# Shaping a minibinder against a bacterial phospholipase

The target is a phospholipase from Blastopirellula marina, possibly a single domain of it. Its binding site spans strands, helices and surrounding loops.

Target sequence: MADYSELDELAAKHHFILAYPAGIRGSWRVPMPDAPNANVEEDIQLFDALVEQISAQHAIDHDRIYVVGMSQGAIFAQWLASQRPDEIAAVAAHSGSPPKVFEFSTAKVSTLLIAGQEDLVHDSMRDDVTQYQAAGCEAKFLSIPNLGHAWSAAHNKAIWDFLSRHVLKSKEPD

Starting binder, 80 residues: MSYMLFIKDKDGNVLGIMRVSKETFEKLKEEAKKRGEPSDTLTLPDGSKVYLLESESDPDGAVLILTPPEKGETVRFVPQ

All structures and outcomes here are computed, and none is measured. Each mutant carries one or two swaps in the binder and is compared with the template, the best design so far.

## 1. p.Ser57Thr

Binder Ser57, in a loop, touches target Tyr4, Met70 and Ala150 and hydrogen-bonds to Trp151's backbone. Is a colleague right to expect weaker binding?

Result: No, predicted binding is comparable, and the template stays. Threonine keeps only the Tyr4 and Met70 contacts, suggesting the hydrogen bond is dispensable.

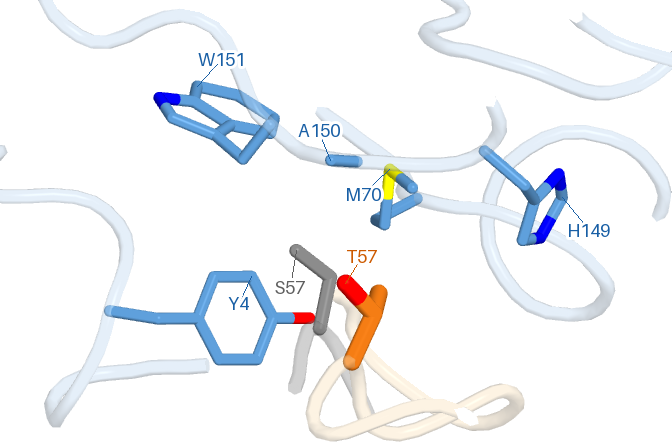
The p.Ser57Thr swap near target Tyr4, Met70 and Trp151, with the old side chain gray, the new one orange and target residues blue. In every panel, a dashed line is a polar contact in that particular model; only those that persist from model to model count as bonds in the text.

## 2. p.Tyr51Ile and p.Arg76Ser

Binder strand residue Tyr51 rests on target Leu120, while loop residue Arg76 grazes target Leu18. Do these swaps reduce affinity?

Result: Yes, predicted affinity falls, and the template stays. No reliable binding mode emerges. Lost aromatic packing may matter, but either swap could be responsible.

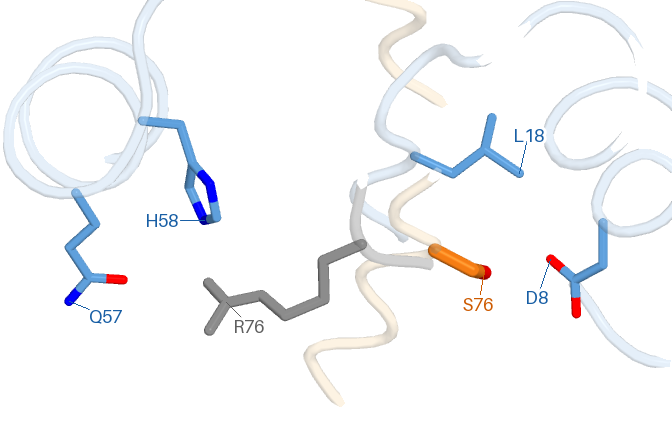
The p.Arg76Ser swap, overlaid on the template's pose, near target Asp8 and Leu18.

## 3. p.Ser55Tyr and p.Glu73Leu

Binder Ser55, on a strand, hydrogen-bonds to target His149's backbone; loop residue Glu73 has no consistent partner. What happens to binding?

Result: Decline, predicted to be steep, so the template stays. The mutant cannot be placed reliably. Tyrosine may crowd serine's spot, though its effect is not isolated.

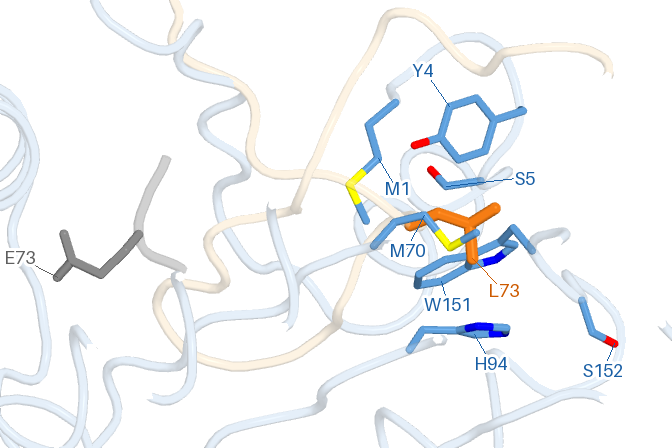
The p.Glu73Leu swap, overlaid on the template's pose, near target Tyr4 and Met70.

## 4. p.Arg19Asp

Binder Arg19, on a strand, only brushes target Gly26. Does this swap improve the binder?

Result: It appears not; modelled binding worsens, and the template stays. The pose becomes uncertain. The charge reverses, but such a faint contact does not explain the loss.

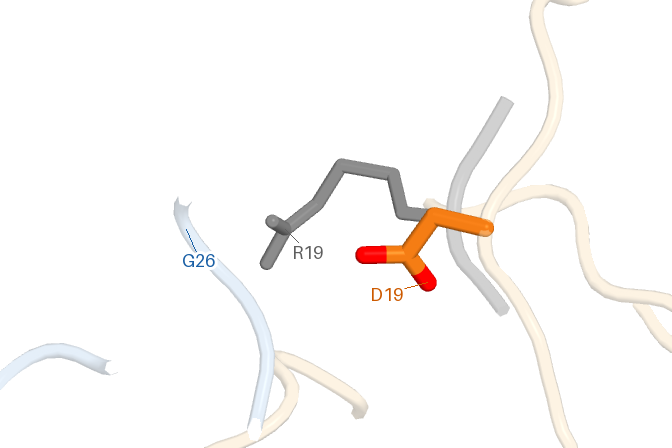
The p.Arg19Asp swap beside target Gly26.

## 5. p.Asp60Ser and p.Leu66Pro

Both positions lie on the binder's fifth strand. Asp60 contacts target Ser27 and Trp28; Leu66 pairs backbones with target Ile17 and also touches Ile54 and Ile60. Is a colleague right to expect poorer binding?

Result: No, predicted binding is stronger, and this mutant becomes the template. The pose shifts. Ser60 touches target Met1, hydrogen-bonds to Tyr4 and takes over binder Gly61's backbone bond to target Met70. Pro66 lies against target Arg64 and Tyr66. Proline cannot donate a backbone hydrogen bond, so it may encourage the strand to slide, though the swaps share the credit.

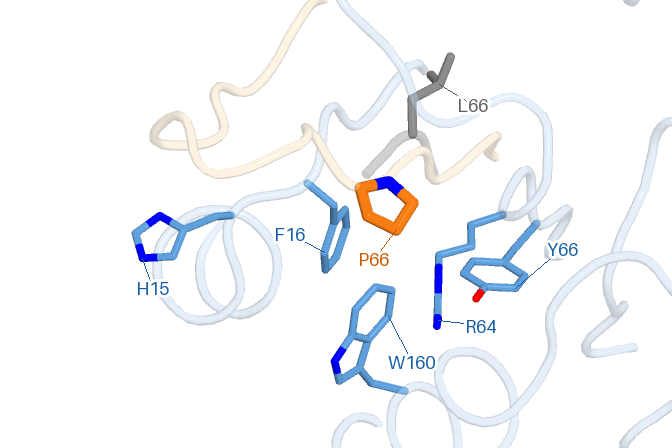
The p.Leu66Pro swap, with the old binder overlaid on the new pose, near target Arg64 and Tyr66.

## 6. p.Pro66Leu

Binder Pro66 touches target Arg64 and Tyr66. Does restoring leucine reduce affinity?

Result: Yes, computed affinity decreases, and the template stays. No dependable pose is found. Proline evidently contributes when Ser60 is present, perhaps by fixing the strand's alignment.

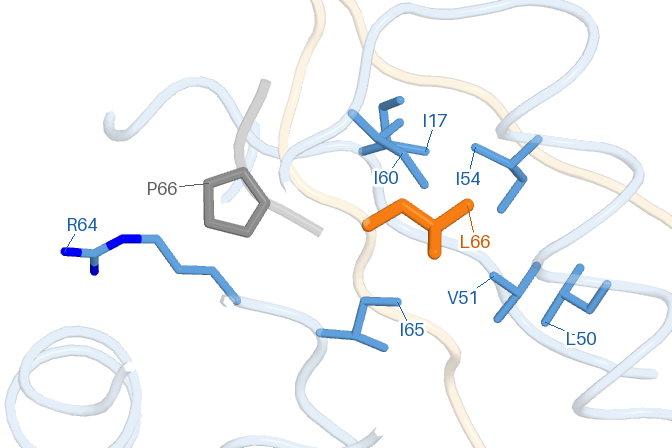
The p.Pro66Leu swap, overlaid on the template's pose, near target Ile17, Ile54 and Ile60.

## 7. p.Ser57Glu

Binder Ser57 still sits among target Tyr4, Met70, Ala150 and Trp151. Which word describes this swap's effect on binding?

Result: Decline, and a large one in the prediction; the template stays. The pose is unresolved. Since threonine is tolerated, glutamate is probably too long or too charged for this mostly nonpolar niche.

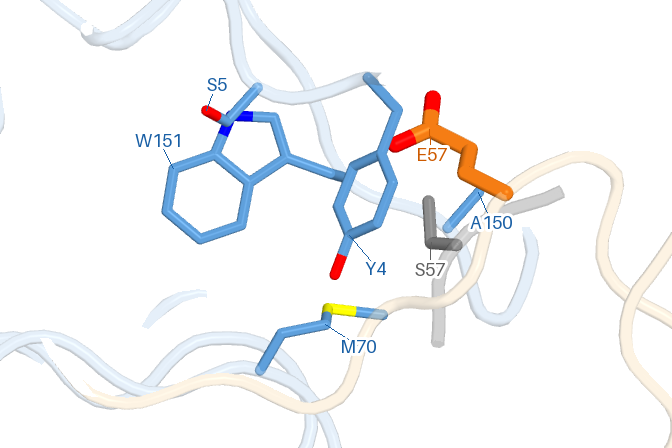
The p.Ser57Glu swap, overlaid on the template's pose, near target Tyr4, Met70 and Trp151.

## 8. p.Thr74Phe

Binder Thr74, in the loop after the fifth strand, contacts target Leu18. Is the binder improved?

Result: It appears so in the model, and this mutant becomes the template. Phenylalanine keeps Leu18 and reaches target helix residues Asp8, Ala11 and Ala12, probably covering surface that threonine cannot. Binder Phe77 and Gln80 also gain contacts.

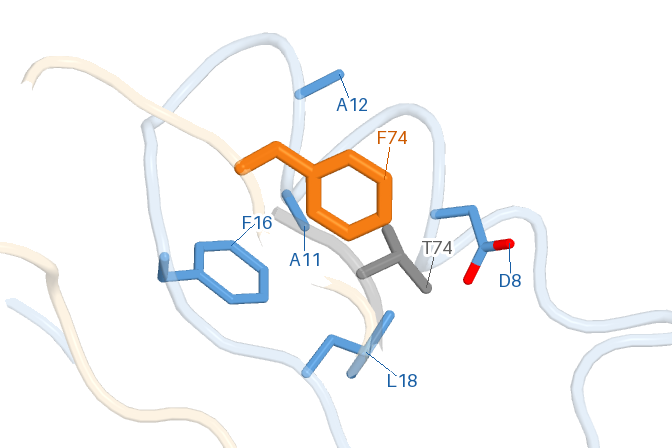
The p.Thr74Phe swap, with the old binder overlaid on the new pose, near target Ala11, Ala12 and Leu18.

## 9. p.Ile17Met and p.Asp58Glu

Binder strand residue Ile17 touches target Ser71 and Ile75, with a backbone hydrogen bond to Gln72. Loop residue Asp58 bonds through its backbone to target Tyr4. Is a colleague right that binding will suffer?

Result: No, predicted binding is comparable, and the template stays. Met17 adds target His149 but loses the Gln72 bond, while Glu58 adds a bond to target Met1. These conservative changes may balance out.

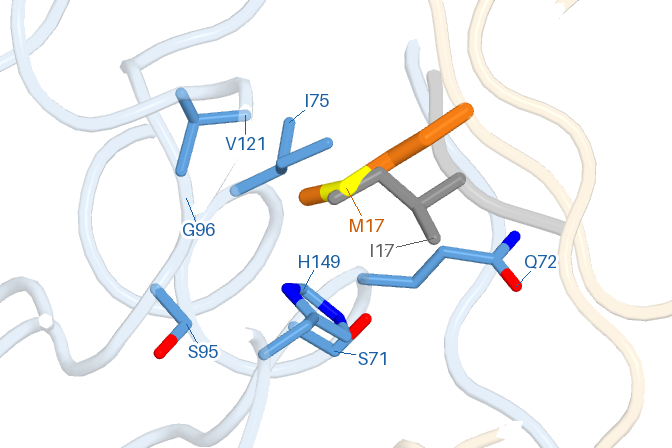
The p.Ile17Met swap near target Ser71, Ile75 and His149.

## 10. p.Gly61Leu

Binder Gly61, on the fifth strand, skims several target residues, including Tyr20, Trp28 and Val68. Does leucine reduce affinity?

Result: No, predicted affinity increases, and this mutant becomes the template. Leucine nestles against target Trp28, Val67, Phe76 and Ala77, apparently filling a hydrophobic pocket that glycine leaves empty.

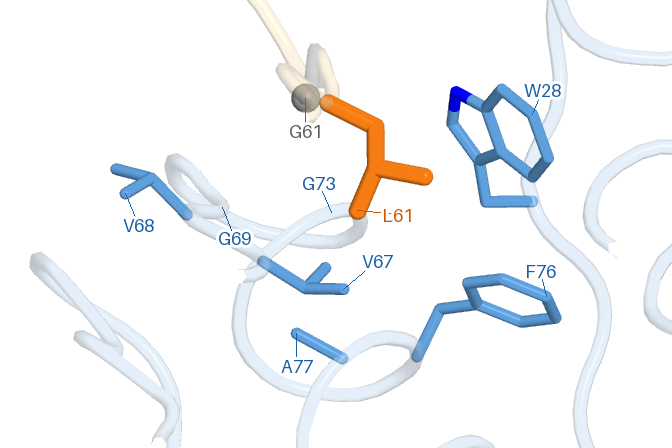
The p.Gly61Leu swap among target Trp28, Val67, Phe76 and Ala77.

## 11. p.Pro66Phe

Binder Pro66 now touches target Arg64, Tyr66 and Trp160. How does binding respond?

Result: Decline, predicted to be severe, so the template stays. Phenylalanine pairs backbones with target Ile17 and contacts Val51, Ile54, Ile60 and Ile65. The pose shifts, restoring strand pairings from the starting design. This supports the inference that proline holds a more favorable alignment.

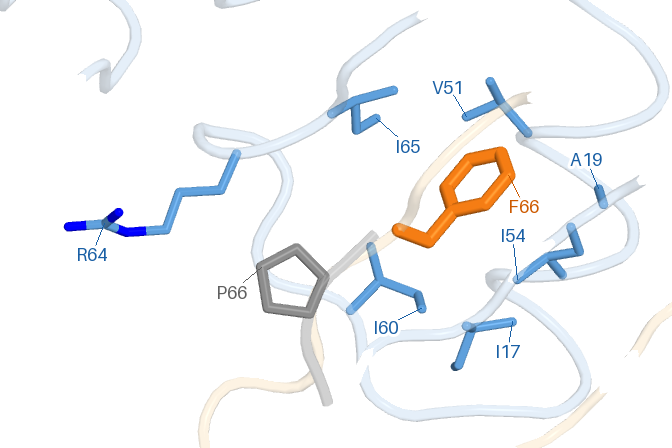
The p.Pro66Phe swap, with the old binder overlaid on the new pose, near target Ile17, Ile54 and Ile60.

## 12. p.Glu56Gln and p.Leu61Arg

Binder loop residue Glu56 grazes target Tyr4, and Leu61 occupies the pocket at target Trp28 and Phe76. Do these swaps improve the binder?

Result: It appears not; modelled binding worsens sharply, and the template stays. No convincing pose remains. Burying arginine's charge is the likelier cause, although the swaps are not separated.

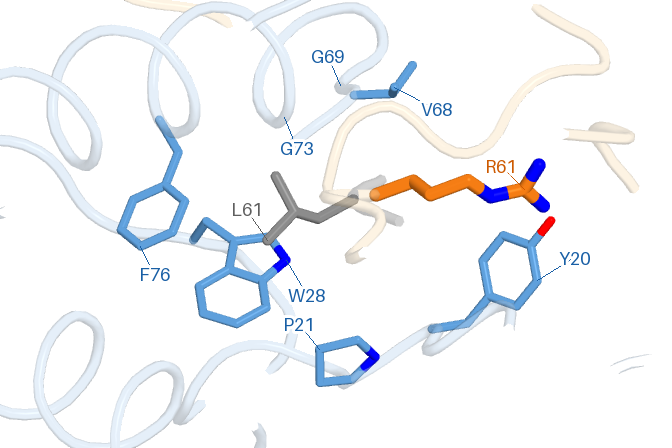
The p.Leu61Arg swap near target Trp28 and Phe76.

## 13. p.Val63Glu and p.Leu64Asn

On the fifth strand, binder Val63 touches target Phe47 and Leu50, and Leu64 touches target Phe16, Leu18, Val68 and Trp160. Both also pair with the target's backbone. Is a colleague right to expect weaker binding?

Result: Yes, predicted binding is far weaker, and the template stays. The mutant has no trustworthy placement, plausibly because polar groups are costly to bury among these oily residues.

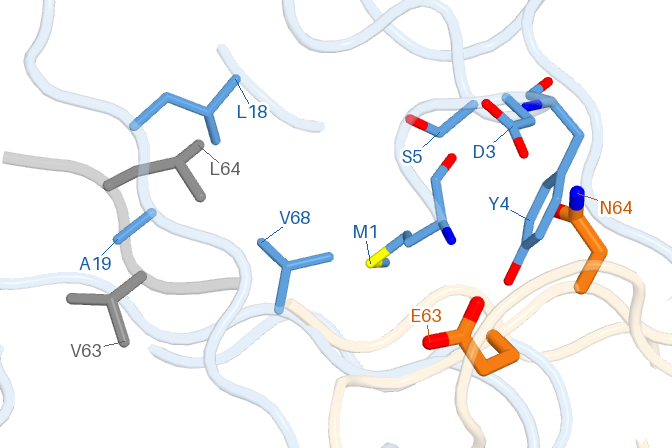
The p.Val63Glu and p.Leu64Asn swaps, overlaid on the template's pose, near target Leu18, Ala19 and Val68.

## 14. p.Leu64Phe and p.Val75Phe

Binder Leu64 occupies that same hydrophobic patch. Loop residue Val75 pairs backbones with target Leu18 and touches His58. Do these swaps reduce affinity?

Result: Yes, computed affinity drops, and the template stays. Phe64 additionally reaches target Leu7, Leu10 and Leu163, and Phe75 adds target Ile17. Extra contacts bring no benefit here; either ring may strain the fit.

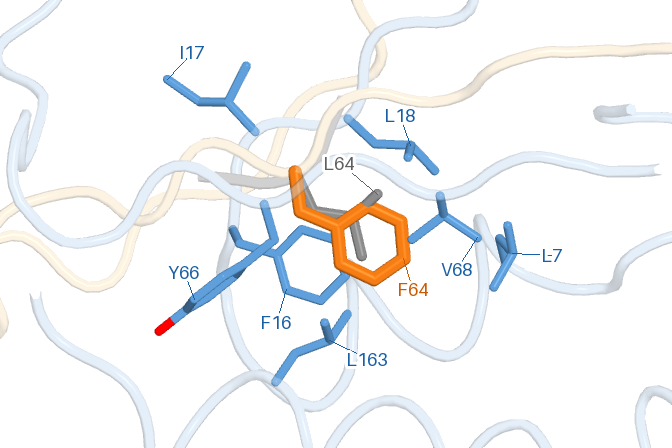
The p.Leu64Phe swap near target Leu7, Phe16 and Leu163.

## 15. p.Phe6Leu and p.Lys8Met

On the binder's first strand, Phe6 rests on target Leu120 and Val121, while Lys8 now only brushes Leu120. Which word sums up the change in binding?

Result: Improvement, as predicted, and this mutant becomes the template. Both positions keep their partners, and binder Val14 gains target Ser97 and Val121. Removing a charge beside a nonpolar patch may help, but the contacts single out neither swap.

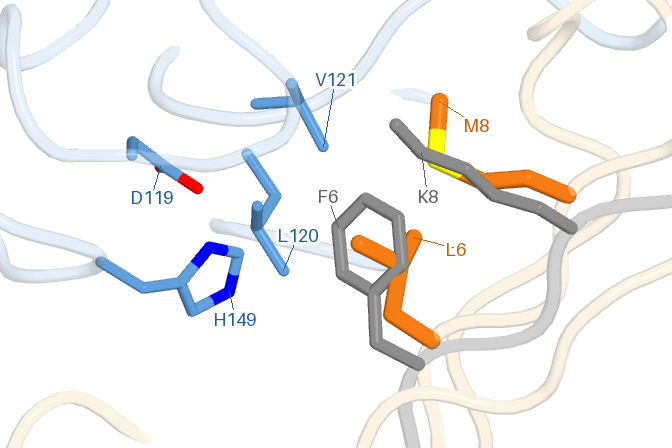
The p.Phe6Leu and p.Lys8Met swaps near target Leu120 and Val121.

## 16. p.Tyr51Trp and p.Leu64Val

Binder Tyr51 leans on target Leu120, and Leu64 contacts target Phe16, Leu18, Tyr66, Val68 and Trp160. Is the binder improved?

Result: It appears not; predicted binding worsens, and the template stays. Trp51 keeps its partner, but Val64 retains only Phe16 and Tyr66. Valine may underfill the patch, though tryptophan could also contribute.

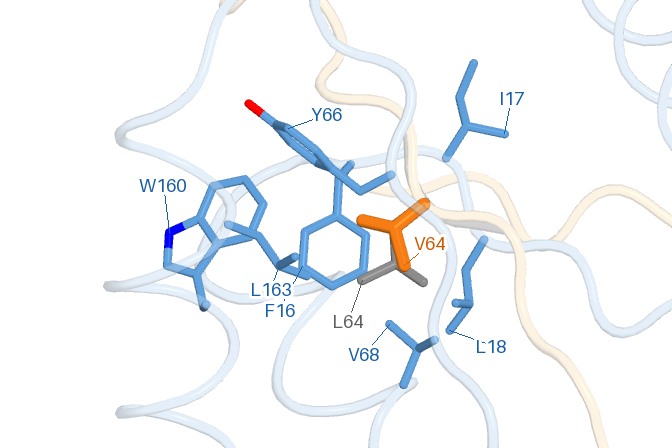
The p.Leu64Val swap near target Phe16, Tyr66 and Trp160.

## 17. p.Val14Ile

Binder Val14, in a loop, touches target Ser97 and Val121. Is a colleague right to expect poorer binding?

Result: No, modelled binding is comparable, and the template stays. Isoleucine keeps Val121 and loses Ser97, so its extra carbon seems to add little.

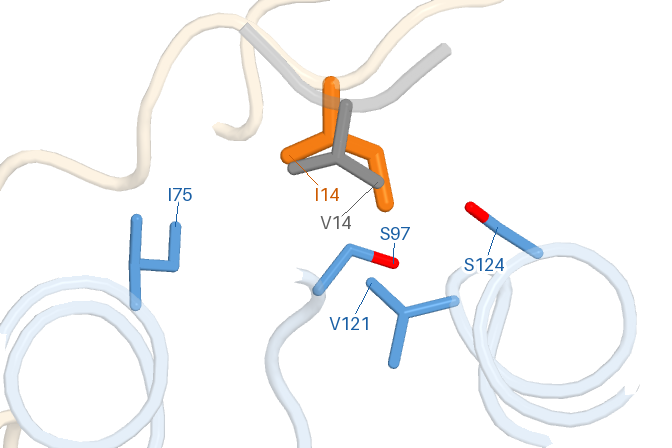
The p.Val14Ile swap near target Ser97 and Val121.

## What this target wants

The best design is mutant 15, which carries p.Phe6Leu, p.Lys8Met, p.Asp60Ser, p.Gly61Leu, p.Leu66Pro and p.Thr74Phe. It is predicted to bind far better than the start, with a confidently modelled interface.

Final binder: MSYMLLIMDKDGNVLGIMRVSKETFEKLKEEAKKRGEPSDTLTLPDGSKVYLLESESDPSLAVLIPTPPEKGEFVRFVPQ

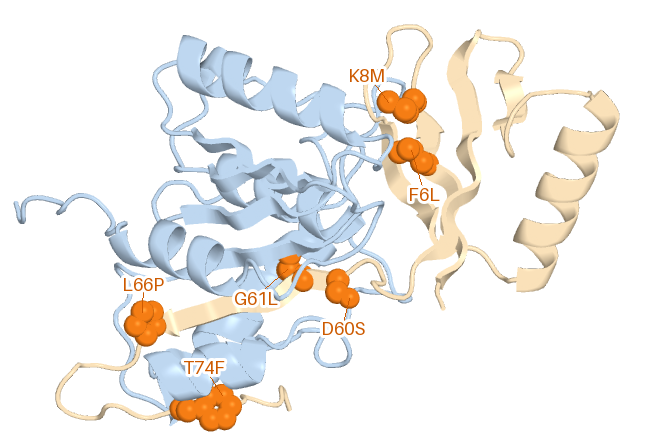
The final complex, with the target pale blue, the binder pale orange and the changed side chains as orange spheres.

The predictions favor a binder strand, positions 60 to 66, that pairs with the target's backbone and buries hydrophobic side chains. Leu61 fills the pocket at target Trp28 and Phe76, Val63 meets target Phe47 and Leu50, and Leu64 fits against target Phe16 and Trp160. Pro66, alongside Ser60, appears to set the alignment.

Around this strand, they favor an aromatic ring at binder position 74 against target Ala11 and Ala12, a small neutral residue at 57, and nonpolar side chains at 6 and 8 near target Leu120.

They argue against glutamate at 57, replacing Pro66 with leucine or phenylalanine, and reversing Arg19's charge. On the weaker evidence of paired swaps, they also disfavor bulk at 55, polar or charged groups at 61, 63 and 64, and resizing Tyr51 or Leu64.